Editing a nanobody against a cyanobacterial nucleotidyltransferase

The site on this nucleotidyltransferase from Cyanophyceae posed a problem of mixed chemistry. Its helices were rich in acidic side chains, interspersed with polar and hydrophobic ones, and an adjoining loop carried an arginine. A binder had to cover this surface without leaving charged or polar groups buried and unpaired. All structures and binding outcomes described here were computed, and none was measured.

Target sequence: MRDYTERLKDIQEAITDIEKYAVRGEKAFFENELIQVWIIHHLQIIGEASSTIPESFTRLHSEIPWQDMKDFRNLVVHEYFRVNLDTVWSITQEEIPDLKQKINQILL

Starting binder, a 113-residue nanobody (VHH): EVQLVESGGGVVQPGGSLRLSCVASRIDDPIRIMAWYRQTPGNQRDWLATIWYSGRPSYADSVKGRFTVSRDNAKNTVYLQMNSLRPEDTALYYCRDEDRGYWGQGTLVTVSS

Folding the sequences together gives this model.
């Protein structure tokens, strides 16, 4: 099994975990610290998994924004929850659905 | 220590345009995630737009379609193009390093007839 396949499955699983609570909507996200922490944590998991996928693979799939995904790690690592929650919410609504479709296609 | 300097603010009539710049200096690593905010007196800072290192943008609904964020990574500069300006866009505009949490000092935009 290629090492990147396990990392892609890690990303796929993290996306599912994000969706689990993002579907409760914007109001729930901004009002519930546990949902905020949960979503940020799984974005970080996506970032960490993305950082270990070899360039030989990522160059073949330029449709995926690999560098932006790696940068998800920065949402928490340097400062506790100093990231703007509006930015986090926009990722769940604008980036995650597209990423899900692309990752699912690769893993078929 | 990271230093962020906004510029390009000024006075413009309704319907006009302005382009703001935010230059980052004193950095060892590139700033990956930058954002624009604005603040009116007596209110909290409102998020407007975020831009990733790749150039991928996100926008608040209130400015979507009127404002465009972009970046020049070689210059460590982020831009905010503001079109179709309205009096309610009058505010102090800040850029923020979303990675490190540092703010610029702000540039004033006034939209009035």

Residues were numbered sequentially along each chain, without an antibody numbering scheme. In the starting model, binder CDR1 residues R32 and I33 lay against target D71. In CDR2, T50 hydrogen-bonded to target T87, W52 rested on target D68 and I91, and R56 formed salt bridges with target D68 and E95. CDR3 reached target N74 and R82, while framework residues Y37, W47 and K64 met target N84, D86 and E94, respectively. Each candidate was made from and compared with the parent sequence, meaning the best design up to that point.

Candidate 1. Changing D to N at position 99, in CDR3, made predicted affinity much higher. Binder D99 had hydrogen-bonded to target N74, whereas N99 only grazed target D71, L75 and E79. Binder I33 also gained contact with target L75, and binder R96 came near the like-charged target R82. Since the new residue made little contact, the benefit probably came from removing a negative charge near target carboxylates. This candidate became the parent sequence.

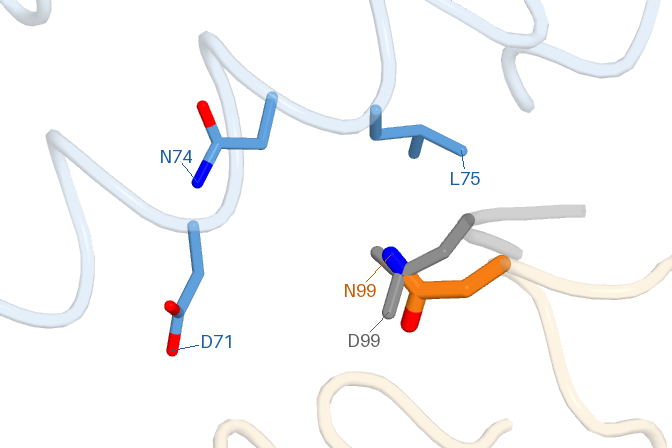
D to N at position 99 near target D71, N74 and L75, with the old side chain in gray, the new one in orange and target residues in blue. Dashes in these pictures mark polar contacts in a single prediction; only those that persist from model to model count as bonds in the text.

Candidate 2. With S to P at position 58, in CDR2, the design was expected to be a weaker binder. The serine had hydrogen-bonded to target S90; proline, which has no hydroxyl, simply lay against target S90 and E94. Binder W47 and R100 gained contacts, while I33 left target L75. The lost hydrogen bond or a stiffer backbone could explain the decline, and the edit was dropped.

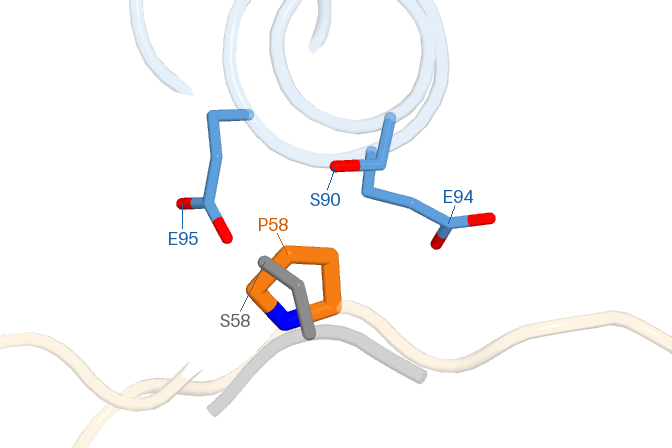
S to P at position 58, with target S90, E94 and E95.

Candidate 3. The edits R to S at position 32 (CDR1) and R to S at position 96 (CDR3) together gave a much lower predicted affinity. Binder R32 had formed a salt bridge with target D71, and R96 had sat close to target R82. No reliable complex could be modelled afterwards. Losing the salt bridge may have outweighed any relief of repulsion, but the effects could not be separated. Neither edit was kept.

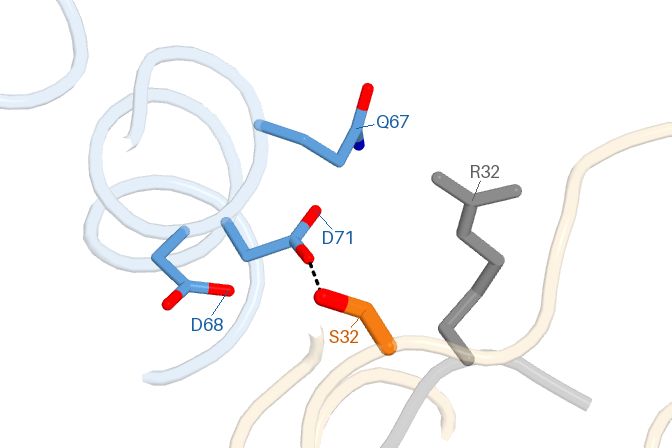
R to S at position 32, with target Q67, D68 and D71.

Candidate 4. Combining Y to L at position 53 (CDR2) with R to N at position 100 (CDR3) produced what was expected to be a far weaker binder. Binder Y53 had only brushed target D68 and D71, and R100 had made a similarly faint contact with target R82. The candidate's placement on the target was uncertain, and such light contacts did not explain so large a loss. Both edits were discarded.

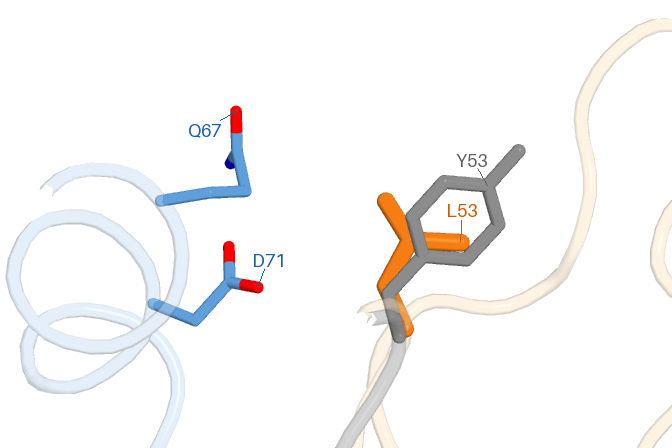
Y to L at position 53, with target Q67 and D71.

Candidate 5. After Y to D at position 53 and N to R at position 99, predicted affinity was again much lower. Both original residues had sat at the edge of contact with target D71, and the new sequence yielded no dependable binding geometry. An aspartate near target D68 and D71 could have been repelled, or the long arginine may have fitted poorly; this pair could not distinguish the two. The parent sequence was retained.

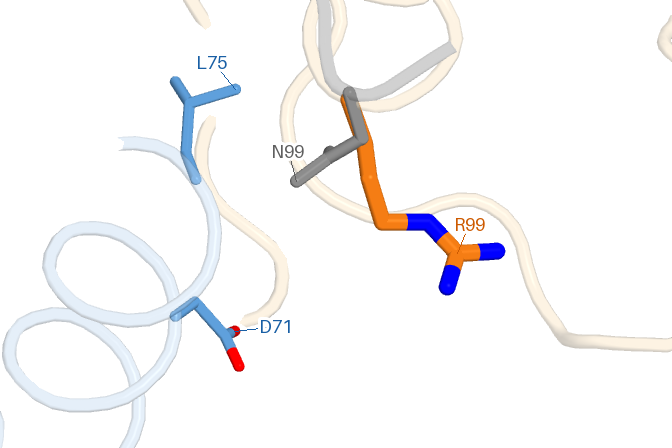
N to R at position 99, laid onto the parent's pose, with target D71 and L75.

Candidate 6. Replacing R with L at position 56, in CDR2, lowered predicted affinity. The arginine had lain against target P65 and formed a salt bridge with target E95. Leucine still touched E95 but could not balance its charge, which suggested that this acidic patch favored a cation over nonpolar contact alone. The arginine was kept.

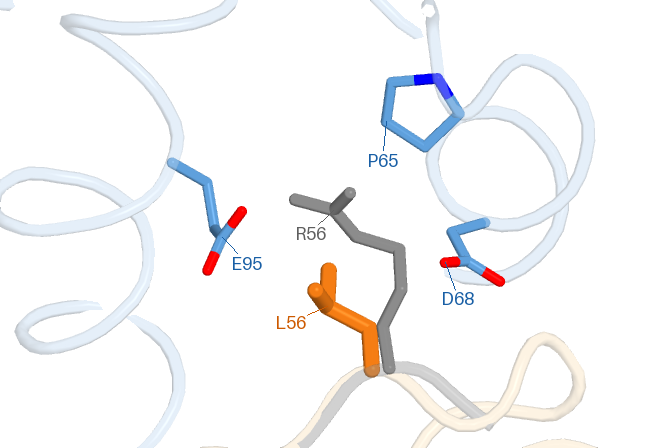
R to L at position 56, with target P65, D68 and E95.

Candidate 7. An R to I edit at position 100 was expected to give a much weaker binder. A marginal contact with target R82 became an equally marginal one with target F81. Further away, binder Y37 and Y53 gained contacts, but S58 lost its hydrogen bond to target S90 and W52 lost contact with target T87. The cost may therefore have arisen across the interface, since the local contacts explained little. The edit was not adopted.

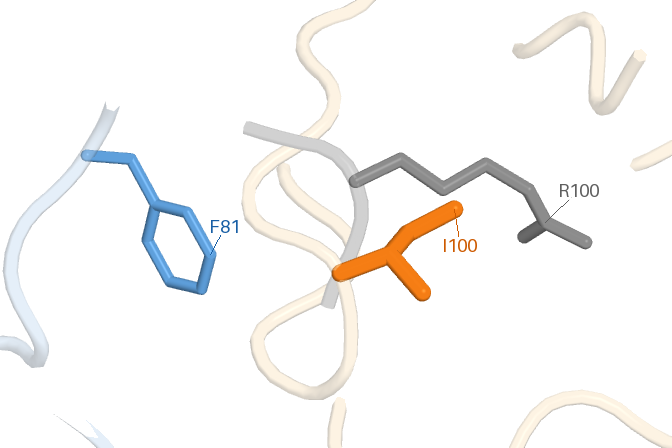
R to I at position 100, with target F81.

Candidate 8. Predicted affinity was also far lower with R to W at position 100. The arginine had scarcely reached target R82, and with tryptophan the complex could not be modelled with confidence. As with isoleucine, a large hydrophobic side chain seemed poorly suited to this peripheral position, although no contact showed why. The parent sequence stayed unchanged.

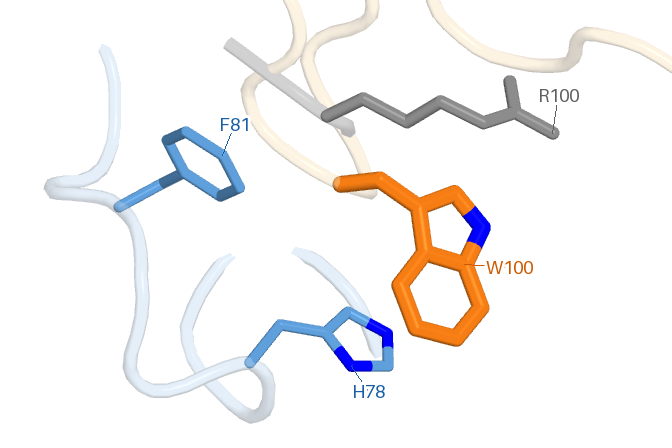
R to W at position 100, with target H78 and F81.

Candidate 9. The design with W to M at position 52, in CDR2, was expected to be a stronger binder. Tryptophan had covered target D68, F72, T87 and I91; methionine kept D68 and I91 and reached E95. The nanobody shifted on the target, so that binder Y37 traded its hydrogen bond to target N84 for one to the V83 backbone, and W47 met target S90. Binder K64 lost its salt bridge with target E94, while R96 moved away from target R82. A slimmer, flexible nonpolar side chain plausibly allowed a better overall fit. This became the parent sequence.

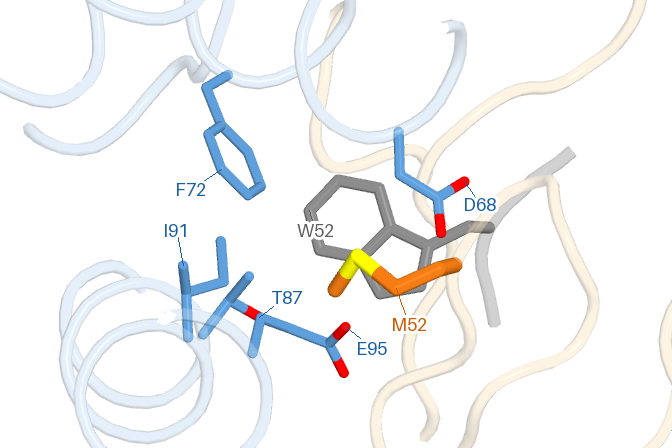
W to M at position 52, with target D68, F72, T87, I91 and E95.

Candidate 10. Pairing I to K at position 33 (CDR1) with R to V at position 100 made predicted affinity much lower. Binder I33 had rested on target D71, while R100 had just grazed target V76. No trustworthy pose emerged. Lysine might have paired with D71, but could also have placed a charge beside hydrophobic target residues such as L75 and I91. Either edit could have been responsible, and both were dropped.

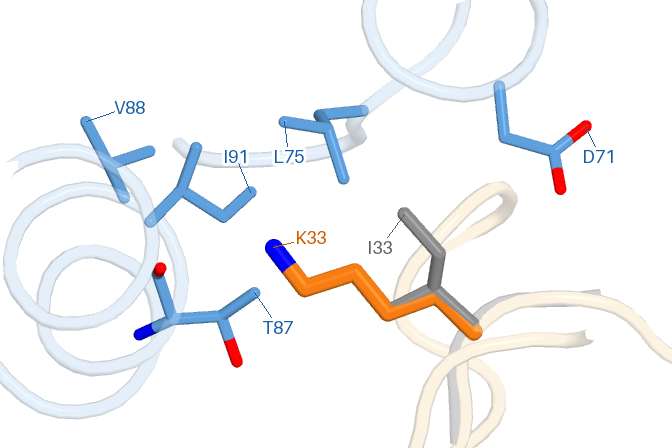
I to K at position 33, laid onto the parent's pose, with target D71, L75, T87, V88 and I91.

Candidate 11. With E to K at position 98, in CDR3, the nanobody was expected to be a far weaker binder. The glutamate had hydrogen-bonded to target T87, and its backbone had bonded to that of target V76. The lysine version had no well-defined placement. Despite the site's overall acidity, this position apparently needed a hydrogen-bond acceptor, which a lysine side chain cannot supply. The glutamate was retained.

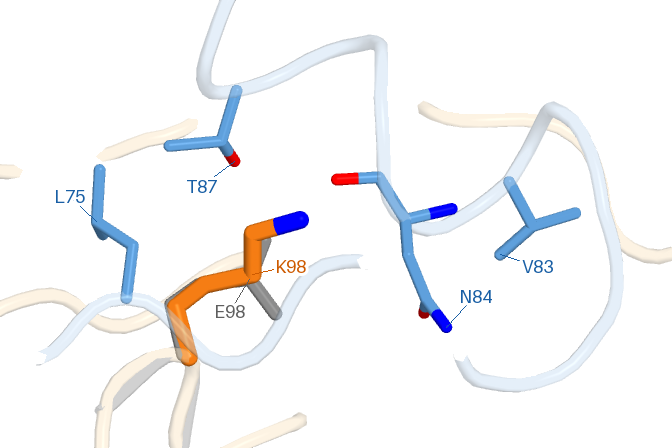
E to K at position 98, laid onto the parent's pose, with target L75, V83, N84 and T87.

Candidate 12. The edits P to G at position 30 (CDR1) and N to L at position 99 together raised predicted affinity. Neither residue at position 30 made persistent contact with the target. Binder N99, which in this parent had hydrogen-bonded to the backbone of target D71 and N74, gave way to a leucine nestled against the same residues. Binder R32 gained target Q67, Y37 returned from target V83 to N84, and W103 left V83. Leucine packing and a more flexible CDR1 were both plausible causes, and neither was tested alone. Both edits passed into the parent sequence.

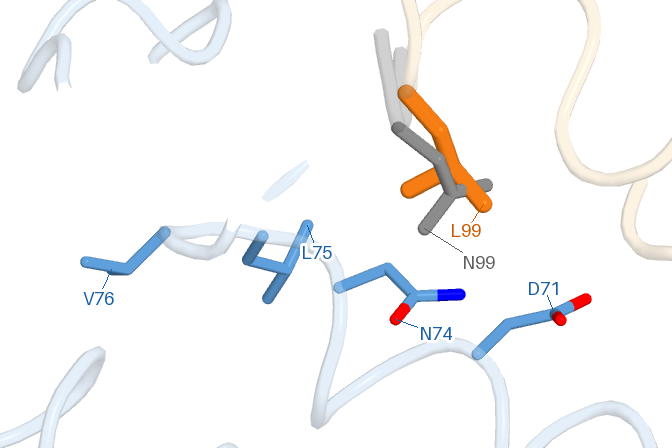
N to L at position 99, with target D71, N74, L75 and V76.

Candidate 13. Changing S to D at position 54, in CDR2, left predicted affinity much lower. Serine had hydrogen-bonded to target D68 through both its backbone and its side chain. Aspartate instead brought a negative charge close to target D68 and E95, and binder I33 lost contact with target D71. Exchanging hydrogen bonds for repulsion was the likely cause, and the edit was rejected.

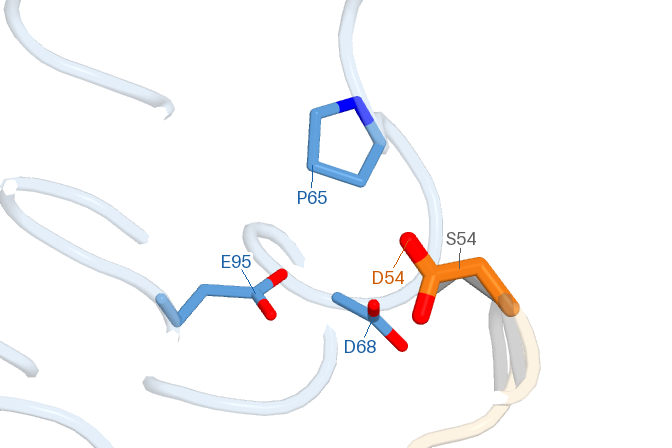
S to D at position 54, with target P65, D68 and E95.

Candidate 14. A much weaker binder was expected from E to R at position 98. The parent's glutamate had hydrogen-bonded to target T87, and the arginine version could not be placed reliably. Like lysine, arginine reversed the charge and removed the acceptor, supporting the same interpretation. The edit was not carried forward.

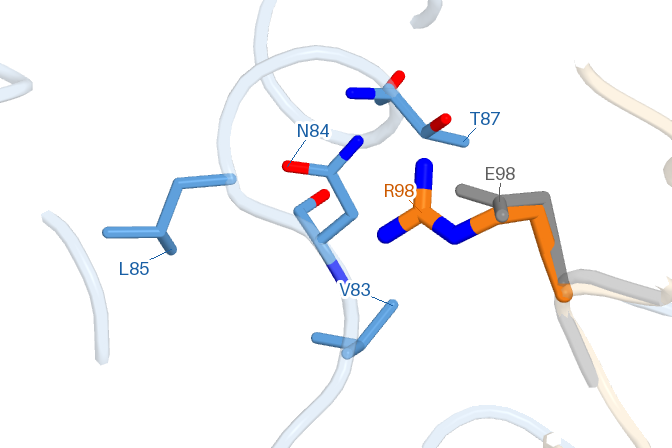
E to R at position 98, laid onto the parent's pose, with target V83, N84, L85 and T87.

Candidate 15. Predicted affinity was essentially unchanged by R to T at position 100. Neither residue made lasting contact with the target, although binder E98 gained a hydrogen bond to target N84. The arginine's charge thus appeared dispensable in this parent. The earlier losses at this position may have reflected the side chains introduced or the different parent sequences. The parent sequence was left as it was.

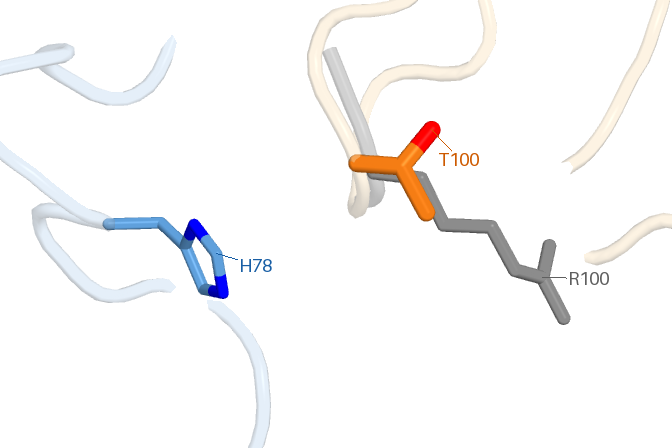
R to T at position 100, with target H78.

Candidate 16. The L to P edit at position 99 was expected to yield a weaker binder. Leucine had reached both target D71 and N74, whereas proline reached only D71. Binder R56 also lost a hydrogen bond to the backbone of target E94. The compact ring probably covered less of the helix and may have constrained CDR3, and leucine remained in place.

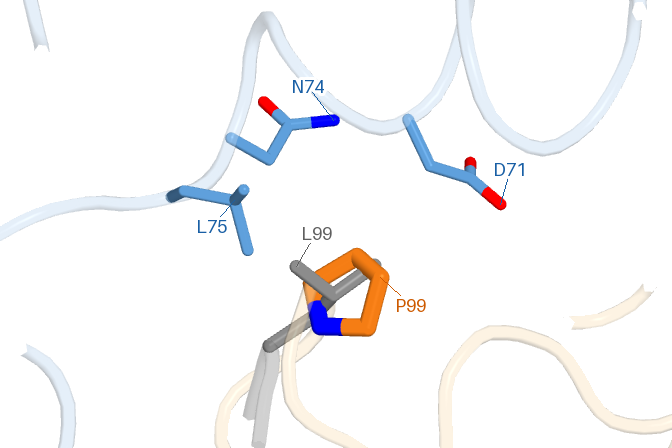
L to P at position 99, with target D71, N74 and L75.

Candidate 17. With Y to F at position 53, predicted affinity was far lower. Tyrosine had lain against target Q67, with its backbone hydrogen-bonded to target D68; phenylalanine held no consistent contact. The nanobody shifted, and although binder R56 gained a salt bridge with target E94, R32 lost target Q67 and its salt bridge with D71, and Y37 no longer rested on target N84. The hydroxyl may have suited this polar edge, but no bond from it was identified to explain the loss. The tyrosine was kept.

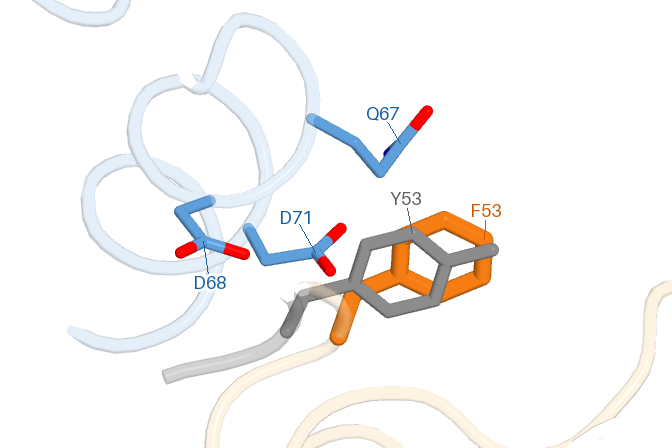
Y to F at position 53, with target Q67, D68 and D71.

Candidate 18. The design carrying E to Y at position 98 was expected to be a much weaker binder. The hydrogen bond to target T87 disappeared, and tyrosine instead lay against target L75 and N84, bonding to the N84 backbone. Binder W47 and L99 gained contacts, but Y37 lost target N84, M52 lost target I91, and R96 approached target R82 again. The ring appeared to gain its contacts at the expense of established ones, and the edit was discarded.

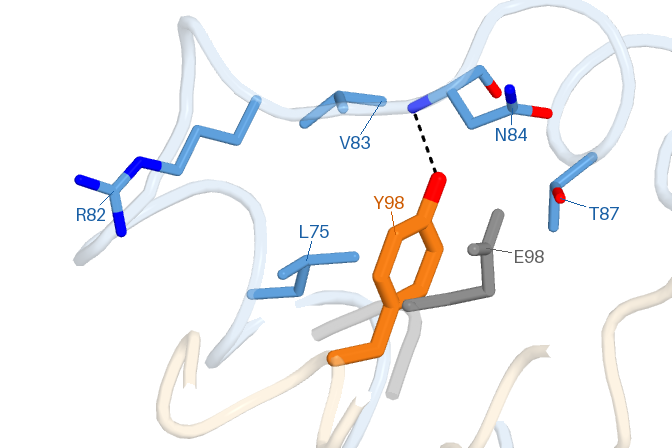
E to Y at position 98, with target L75, R82, V83, N84 and T87.

The best design overall was candidate 12, which differed from the start by P to G at position 30, W to M at position 52 and D to L at position 99. Its predicted affinity was much higher than that of the starting nanobody, and its interface was modelled with confidence.

Final sequence: EVQLVESGGGVVQPGGSLRLSCVASRIDDGIRIMAWYRQTPGNQRDWLATIMYSGRPSYADSVKGRFTVSRDNAKNTVYLQMNSLRPEDTALYYCRDELRGYWGQGTLVTVSS

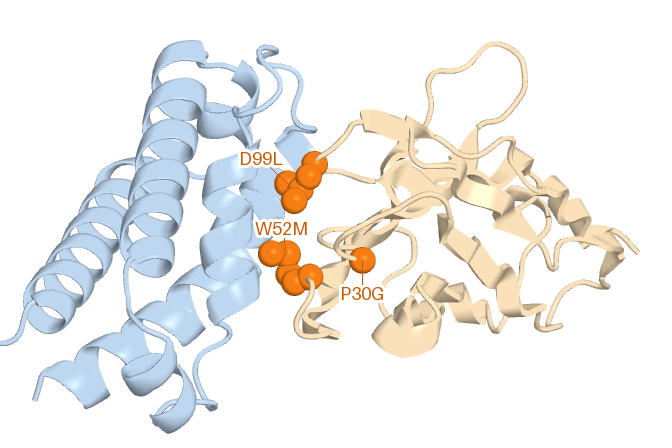
The final complex, with the target in pale blue, the binder in pale orange and the side chains that differ from the start as orange spheres.

Taken together, the predictions favored matching each binder residue to its local surroundings. Arginine at position 56 paired with target E95 and D98, and arginine at position 32 with target D71, though the latter was never edited alone. Position 98 favored glutamate, which accepted a hydrogen bond from target T87. Serines at positions 54 and 58 supplied small hydrogen-bonding partners for target D68 and S90, and position 53 favored tyrosine beside target Q67. Methionine was preferred to tryptophan at position 52, over target I91, and an uncharged residue suited position 99, where leucine covered target D71 and N74. Binder I33, Y37, W47 and T50 completed the interface, although their individual contributions were not isolated.

The predictions disfavored acidic residues at positions 54 and 99, basic residues or tyrosine at 98, proline at 58 or 99, leucine at 56 and phenylalanine at 53. Large hydrophobic residues at position 100 were also disfavored in the parent sequence where they were tried, even though that position made little contact with the target.